Designing a nanobody against tRNA pseudouridine synthase C

How does a binder grip a surface that mixes charge, exposed backbone and nonpolar patches? That is the problem on this tRNA pseudouridine synthase C from Gammaproteobacteria, where arginines and histidines lie among loops bearing tryptophan and phenylalanine. Polar groups that give up water need new partners, while nonpolar ones need a close fit.

The target sequence: MLEILYQDPWLVAVNKPAGWLVHRSWLDRDEKVVVMQTVRDQIGQHVFTAHRLDRPTSGVLLMGLSSEAGRRLAQQFRAAPHP

The starting nanobody: QVQLVESGGGSVQAGGSLRLSCAASGSTSSIIEMGWFRQAPGKEREGVAALDTDDLTTYYANSVKGRFTVSLDNAKNTVYLQMNSLKPEDTALYYCAARLLGLPSSDDPTEDLYWGQGTQVTVSA

Here is the predicted structure of the unmutated complex.
């Protein structure tokens, strides 16, 4: 269970714990401590990455609730130069 | 939108080495994972190596651990696969793959990957 900080029809914000992955690697398919799938199961719909926090980092993570929302959010983040 | 161009494939005898390169262009700042898959004739495409572009964590298939090394040159947006101690069973078409931001929460980690054209690696006994 992850703390949901905000949700509307377009996006969800969660408090990512340290030690959690945002997404799985294609070579680590059995990892269960993954934000995207946990939030998907918690709210009952797919989520889409817009930016990342690396595994040891905690903080606010935003995800889109549709492909379009995820894409627009990702454009606004533009992969911060120095995360 | 990214384009991936592989190079460095070829033929080598068992025990030899090859280094594959994959240059990325386009929306390269959105890439979150890069690496390599391979497909031998009559088999399904399988993951070989992966690299997280943020923290540089590397992952390998068990069949290549200790023999293959994936690495990234951020300045060139290029990922490499150093293949040492090659075996005939490593013979395959090797594909560069990239994952970008906008990734859906599917259970299939290969969904929405971008692919290169493939480069052939042939290892003779």

Every structure and outcome here is computed, with a score of the predicted interface standing in for experiment. Numbering is sequential along each chain, without an antibody scheme. Changed residues belong to the binder and their partners to the target. Each round is compared with the reference, the best design so far.

1. We begin in CDR3, with threonine in place of Leu101 and serine in place of Asp107. The leucine rests against the target's Ala50, His51 and Ala74, and the aspartate forms salt bridges with Arg24 and Arg40. The calculation disfavors the pair. No reliable pose emerges, so lost packing and lost charge both remain suspects.

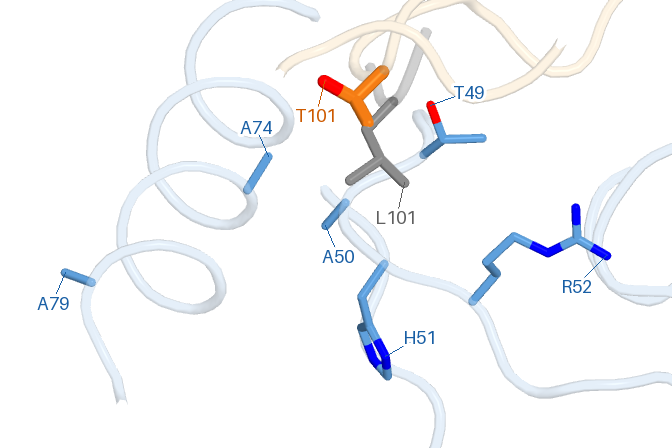
Threonine in place of Leu101 near the target's Ala50, His51 and Ala74, with the old side chain gray, the new orange and target residues blue. Here and below, any dashes link polar atoms that lie close in one sampled model; a bond that most other predictions lack is treated as absent in the text.

2. The same contacts are at stake with proline in place of Leu101, again with serine in place of Asp107. This is a far poorer predicted binder, also without a dependable pose. Since both rounds share the serine, the steeper fall suggests that proline's constrained backbone suits this loop less than threonine does.

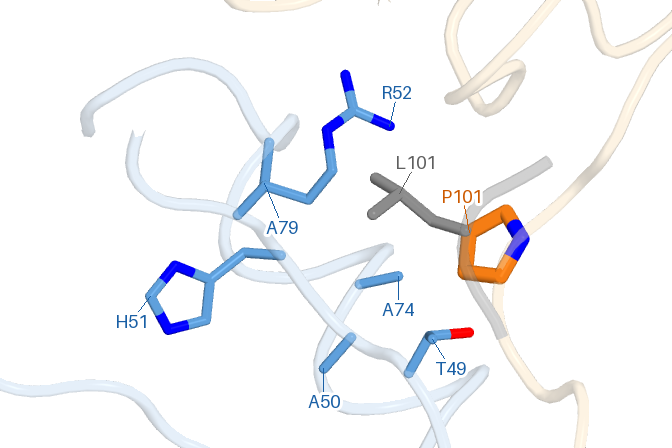
Proline in place of Leu101, beside the target's Ala50, His51 and Ala74.

3. Next comes isoleucine in place of Leu101, alone, at that same patch. The change is predicted to be harmless. Isoleucine keeps leucine's partners and adds the target's Thr49, so either hydrophobic shape appears to serve. We keep leucine.

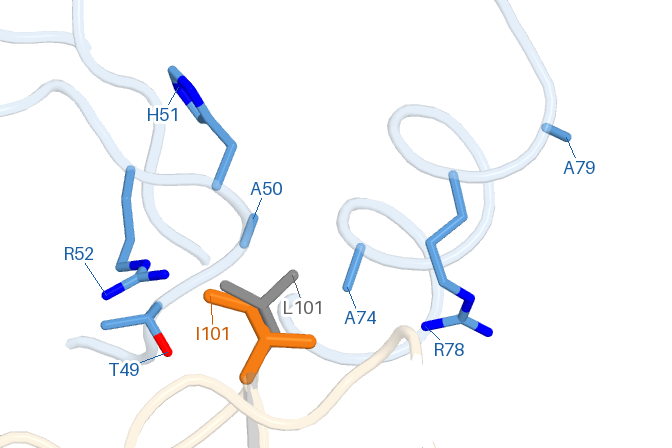
Isoleucine in place of Leu101, with the target's Thr49, Ala50, His51 and Ala74.

4. In CDR2 we put arginine in place of Asp54, which lies against the target's Arg52 and near the like charge of the target's own Asp54. The score hardly moves, and aspartate stays. Arginine forms a salt bridge with the target's Asp54 but still lies against Arg52, perhaps trading one repulsion for another.

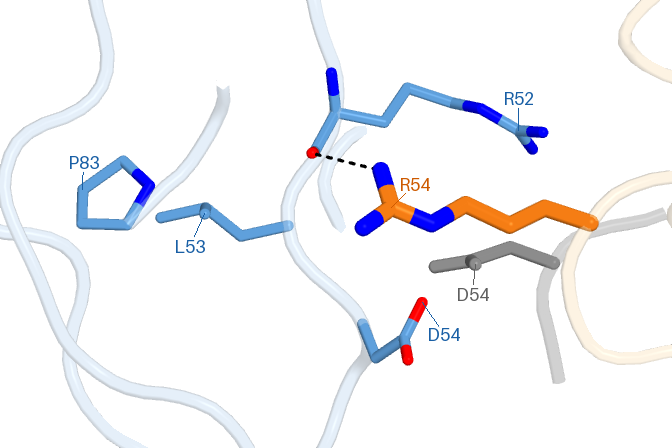
Arginine in place of the binder's Asp54, near the target's Arg52 and Asp54.

5. Now take methionine in place of Glu33, a CDR1 residue that nestles against the target's Ser25 and Trp26, hydrogen bonding to the serine and to the tryptophan's backbone. The design is predicted to bind more weakly. Its placement becomes uncertain, plausibly because methionine cannot replace the carboxylate's hydrogen bonds.

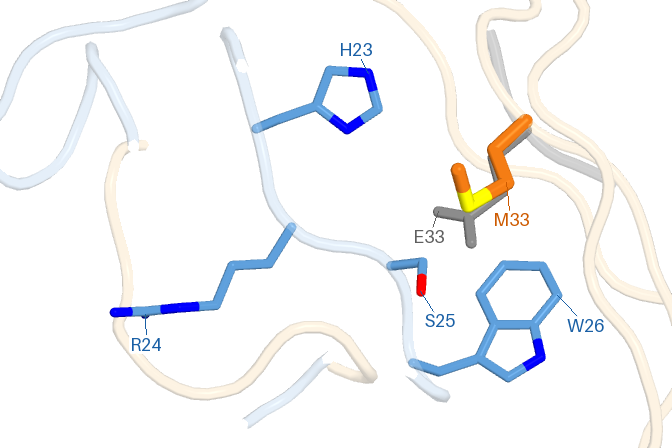
Methionine in place of Glu33, by the target's Ser25 and Trp26.

6. This round has arginine in place of Leu103, which touches the target's His23 and Thr49 and bonds to Thr49 through its backbone. The calculation has no preference, so the reference stands. The backbone pairing survives, but the side-chain packing goes, as does the binder's Asp107 bridge to Arg24. New contacts from the binder's Glu33 and Arg99 to His23 may compensate.

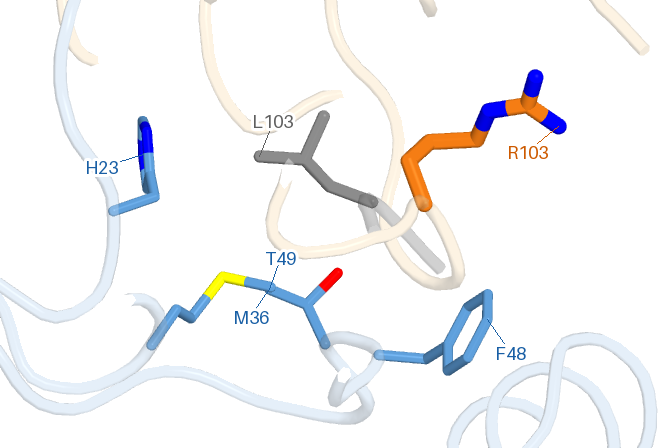
Arginine in place of Leu103, near the target's His23 and Thr49.

7. Here we have phenylalanine in place of Leu103, at His23 and Thr49, and glutamate in place of Pro104, which leans on the target's Phe48. The pair is favored by the calculation and becomes the reference. Phenylalanine keeps the old contacts and reaches Met36, while glutamate retains Phe48 and hydrogen bonds to His46. The binder's Asp54 also gains a salt bridge to Arg52. Fuller packing and new polar bonds may both help, but we cannot divide the credit.

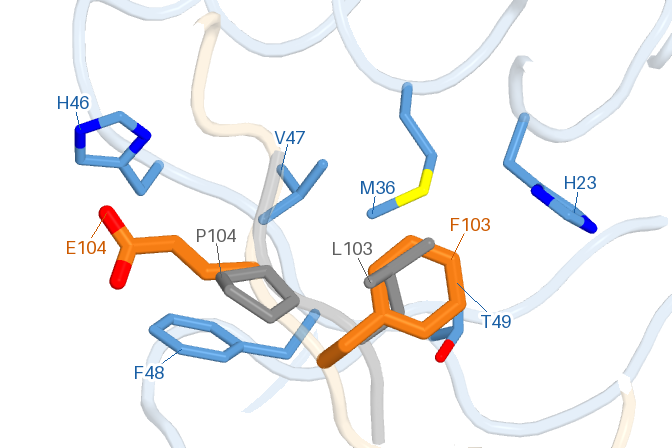
Phenylalanine in place of Leu103 and glutamate in place of Pro104, with the target's His23, Met36, His46 and Phe48.

8. Consider isoleucine in place of Phe103, whose ring meets the target's His23, Met36 and Thr49. The result is inferior by the score. Isoleucine touches the same residues, so those contacts do not explain it. The ring may fit more closely, and backbone hydrogen bonds elsewhere, to the target's Trp26 and His46, are lost, although other contacts form.

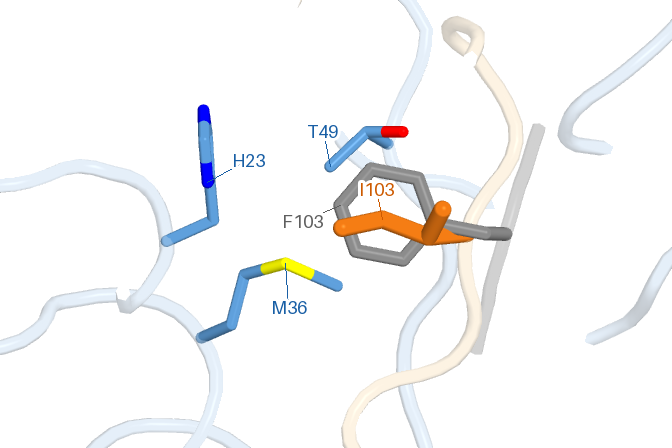
Isoleucine in place of Phe103, among the target's His23, Met36 and Thr49.

9. We move to tyrosine in place of Ser105, which sits against the target's Met36, Arg40 and Val47 and hydrogen bonds to Arg40, His46 and Val47. Predicted binding is about the same, and serine stays. Tyrosine keeps the backbone pairing with Val47 and gains packing and a hydrogen bond at Gln37, possibly offsetting the bonds it gives up.

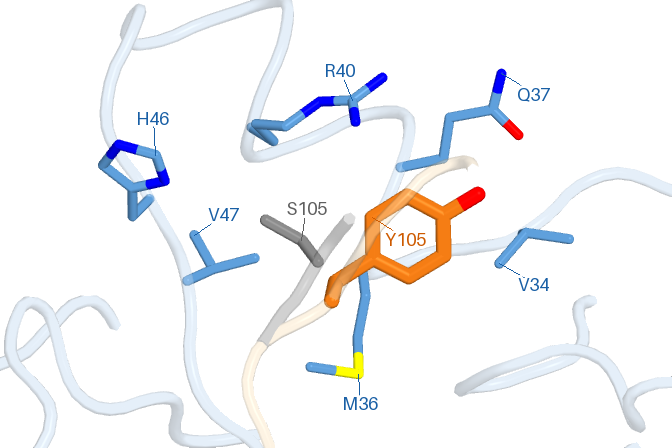
Tyrosine in place of Ser105, with the target's Met36, Gln37, Arg40 and Val47.

10. Then come glycine in place of Leu101, now touching the target's Ala50 and His51, and arginine in place of Gly102, whose backbone pairs with Thr49. The calculation strongly disfavors this design and cannot place it with confidence. Removing a hydrophobic side chain could be responsible, as could forcing a bulky cation toward the target's Arg71.

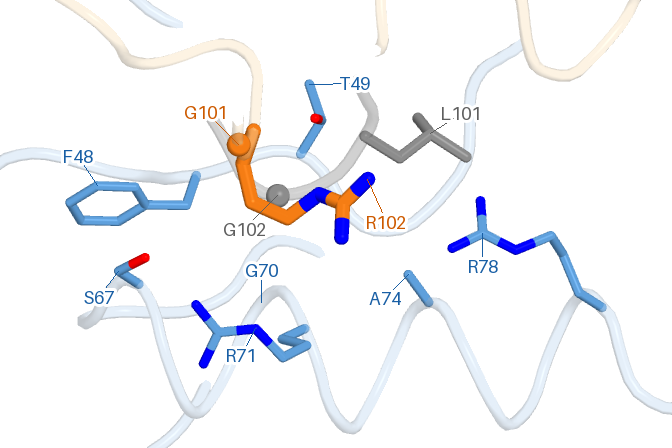
Glycine in place of Leu101 and arginine in place of Gly102, near the target's Thr49, Arg71 and Ala74.

11. Now we try phenylalanine in place of Gly102 and tyrosine in place of Phe103. Both old residues bond to the target's Thr49, and Phe103 also touches His23 and Met36. The combination is predicted to be very harmful. Yet the Thr49 bonds persist, phenylalanine meets Gly70, Arg71 and Ala74, and tyrosine hydrogen bonds to His23. Crowding at 102 or a poorly accommodated hydroxyl at 103 might outweigh these additions.

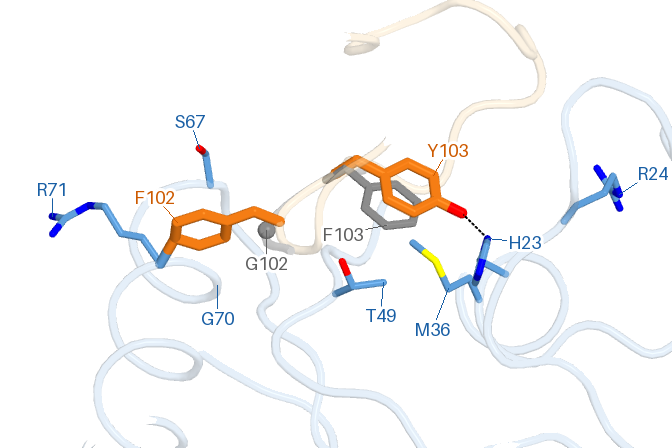
Phenylalanine in place of Gly102 and tyrosine in place of Phe103, with the target's His23, Thr49, Gly70 and Arg71.

12. Back in CDR2, we test phenylalanine in place of Tyr59, which lies along the target's Ser25, Leu27 and Asp28. The calculation is indifferent, leaving the reference unchanged. Those contacts all remain, suggesting that the hydroxyl contributes little.

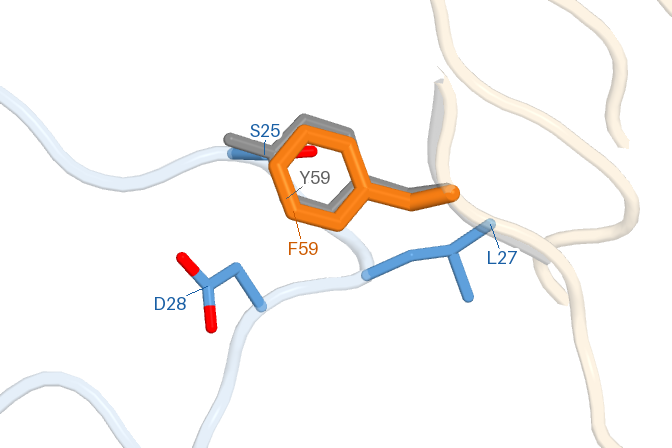
Phenylalanine in place of Tyr59, along the target's Ser25, Leu27 and Asp28.

13. In CDR1 we put glutamine in place of Ser29, which only grazes the target's Arg78. This is predicted to be harmless, with no gain to carry forward. Glutamine does settle against Arg78, but this probably peripheral contact seems to be worth little.

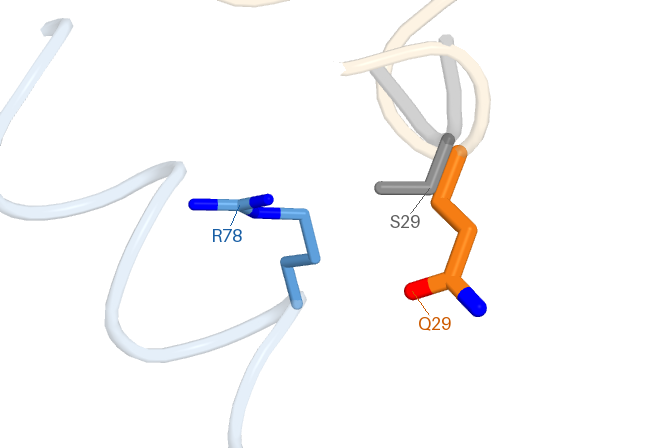
Glutamine in place of Ser29, beside the target's Arg78.

14. We return to the target's Ser25, Leu27 and Asp28 with methionine in place of Tyr59. The design is predicted to bind more tightly and becomes the reference. Methionine keeps Leu27 and Asp28 but leaves Ser25, while the binder's Ser29, Asp54 and Leu101 all engage the target's Arg78. A flexible side chain may let the nanobody settle in a way that neither ring allows.

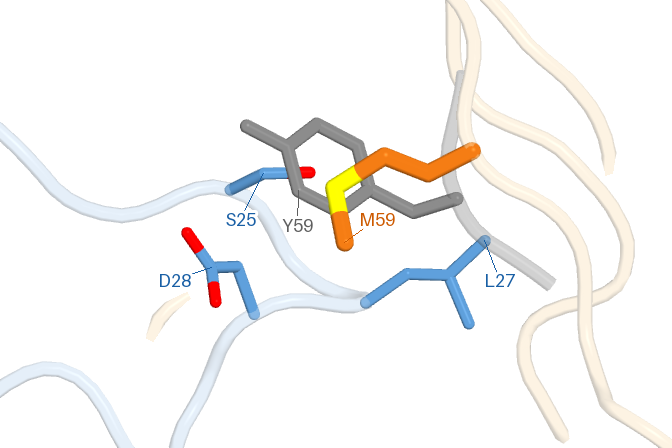
Methionine in place of Tyr59, near the target's Ser25, Leu27 and Asp28.

15. Next is asparagine in place of Asp55, a CDR2 residue with no lasting target contact. The result is superior by the score, and we adopt it. Asparagine finds no steady partner either, and the binder's Ser29 loses its bond to Arg78, so contacts offer no explanation. Easing repulsion near the binder's Asp52 and Asp54 is one possibility.

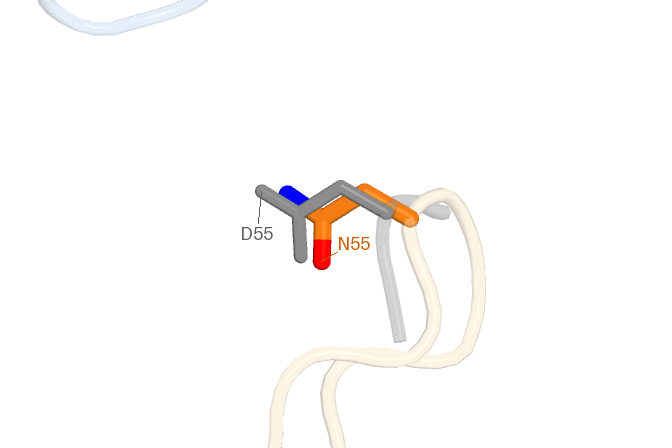
Asparagine in place of Asp55, with no target residue close enough to draw.

16. Here are glutamate in place of Asp54, which bridges the target's Arg52 and Arg78, and isoleucine in place of Leu113, which rests on Trp26. Together they make a poorer predicted binder. Isoleucine still touches Trp26, but glutamate holds only Arg52, and the binder's Leu101 also leaves Arg78. Losing that arginine may matter, though neither change is tested alone.

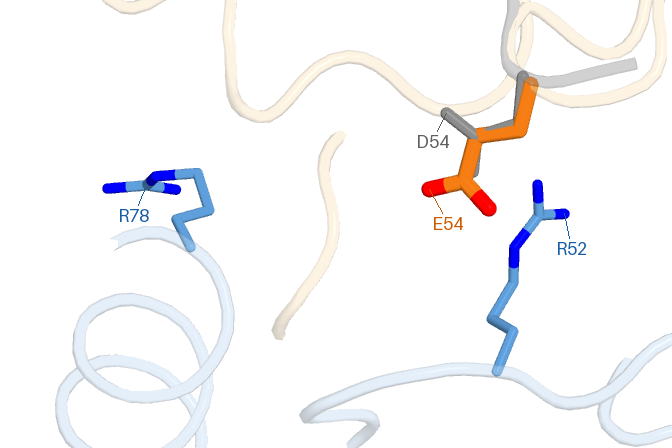
Glutamate in place of the binder's Asp54, with the target's Arg52 and Arg78.

17. Now consider asparagine in place of Leu101, which touches the target's Ala50, His51, Ala74 and Arg78. Predicted binding is much weaker. Asparagine hydrogen bonds to Thr49 and the Ala50 backbone but packs only against Ala50, and the binder's Asp54 loses Arg78. Polar bonds apparently cannot replace the hydrophobic cover that leucine or isoleucine provides.

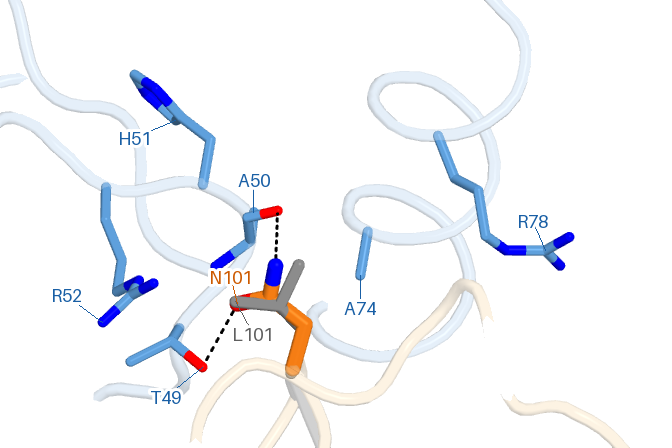
Asparagine in place of Leu101, among the target's Thr49, Ala50, His51, Ala74 and Arg78.

The best design overall comes from round 15 and carries Asn55, Met59, Phe103 and Glu104. It is a far better predicted binder than the start, with a confidently modelled interface.

Its sequence: QVQLVESGGGSVQAGGSLRLSCAASGSTSSIIEMGWFRQAPGKEREGVAALDTDNLTTMYANSVKGRFTVSLDNAKNTVYLQMNSLKPEDTALYYCAARLLGFESSDDPTEDLYWGQGTQVTVSA

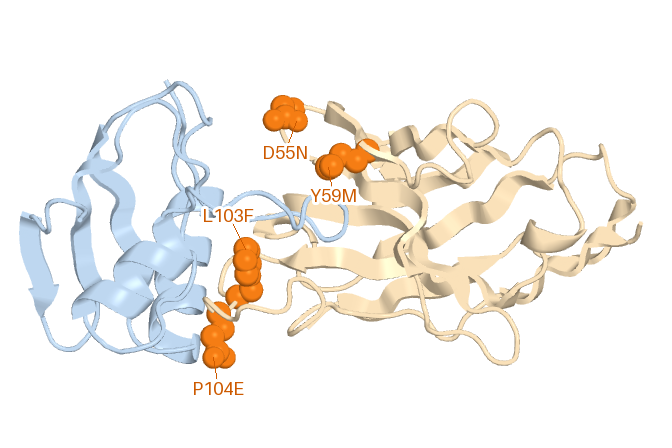
The final complex, with the target pale blue, the binder pale orange and side chains that differ from the start as orange spheres.

So what does this target want? The predictions favor a CDR3 whose backbone pairs with the target's Thr49 and Val47, with a branched hydrophobic side chain at binder position 101 and phenylalanine at 103, accompanied by glutamate at 104. The binder's Phe37, Ala50, Pro109 and Leu113 surround the target's Trp26, while Glu33 hydrogen bonds to neighboring Ser25. Binder aspartates at 52, 54 and 107 meet the target's arginines. In CDR2, the predictions prefer methionine to a ring at 59, and neutral asparagine at 55.

They argue against asparagine at 101, methionine at 33 and isoleucine at 103. Threonine, proline or glycine at 101, bulk at 102 and loss of the charge at 107 also warrant caution, although each is seen only alongside another change. Extra contacts alone do not reliably make a better predicted binder.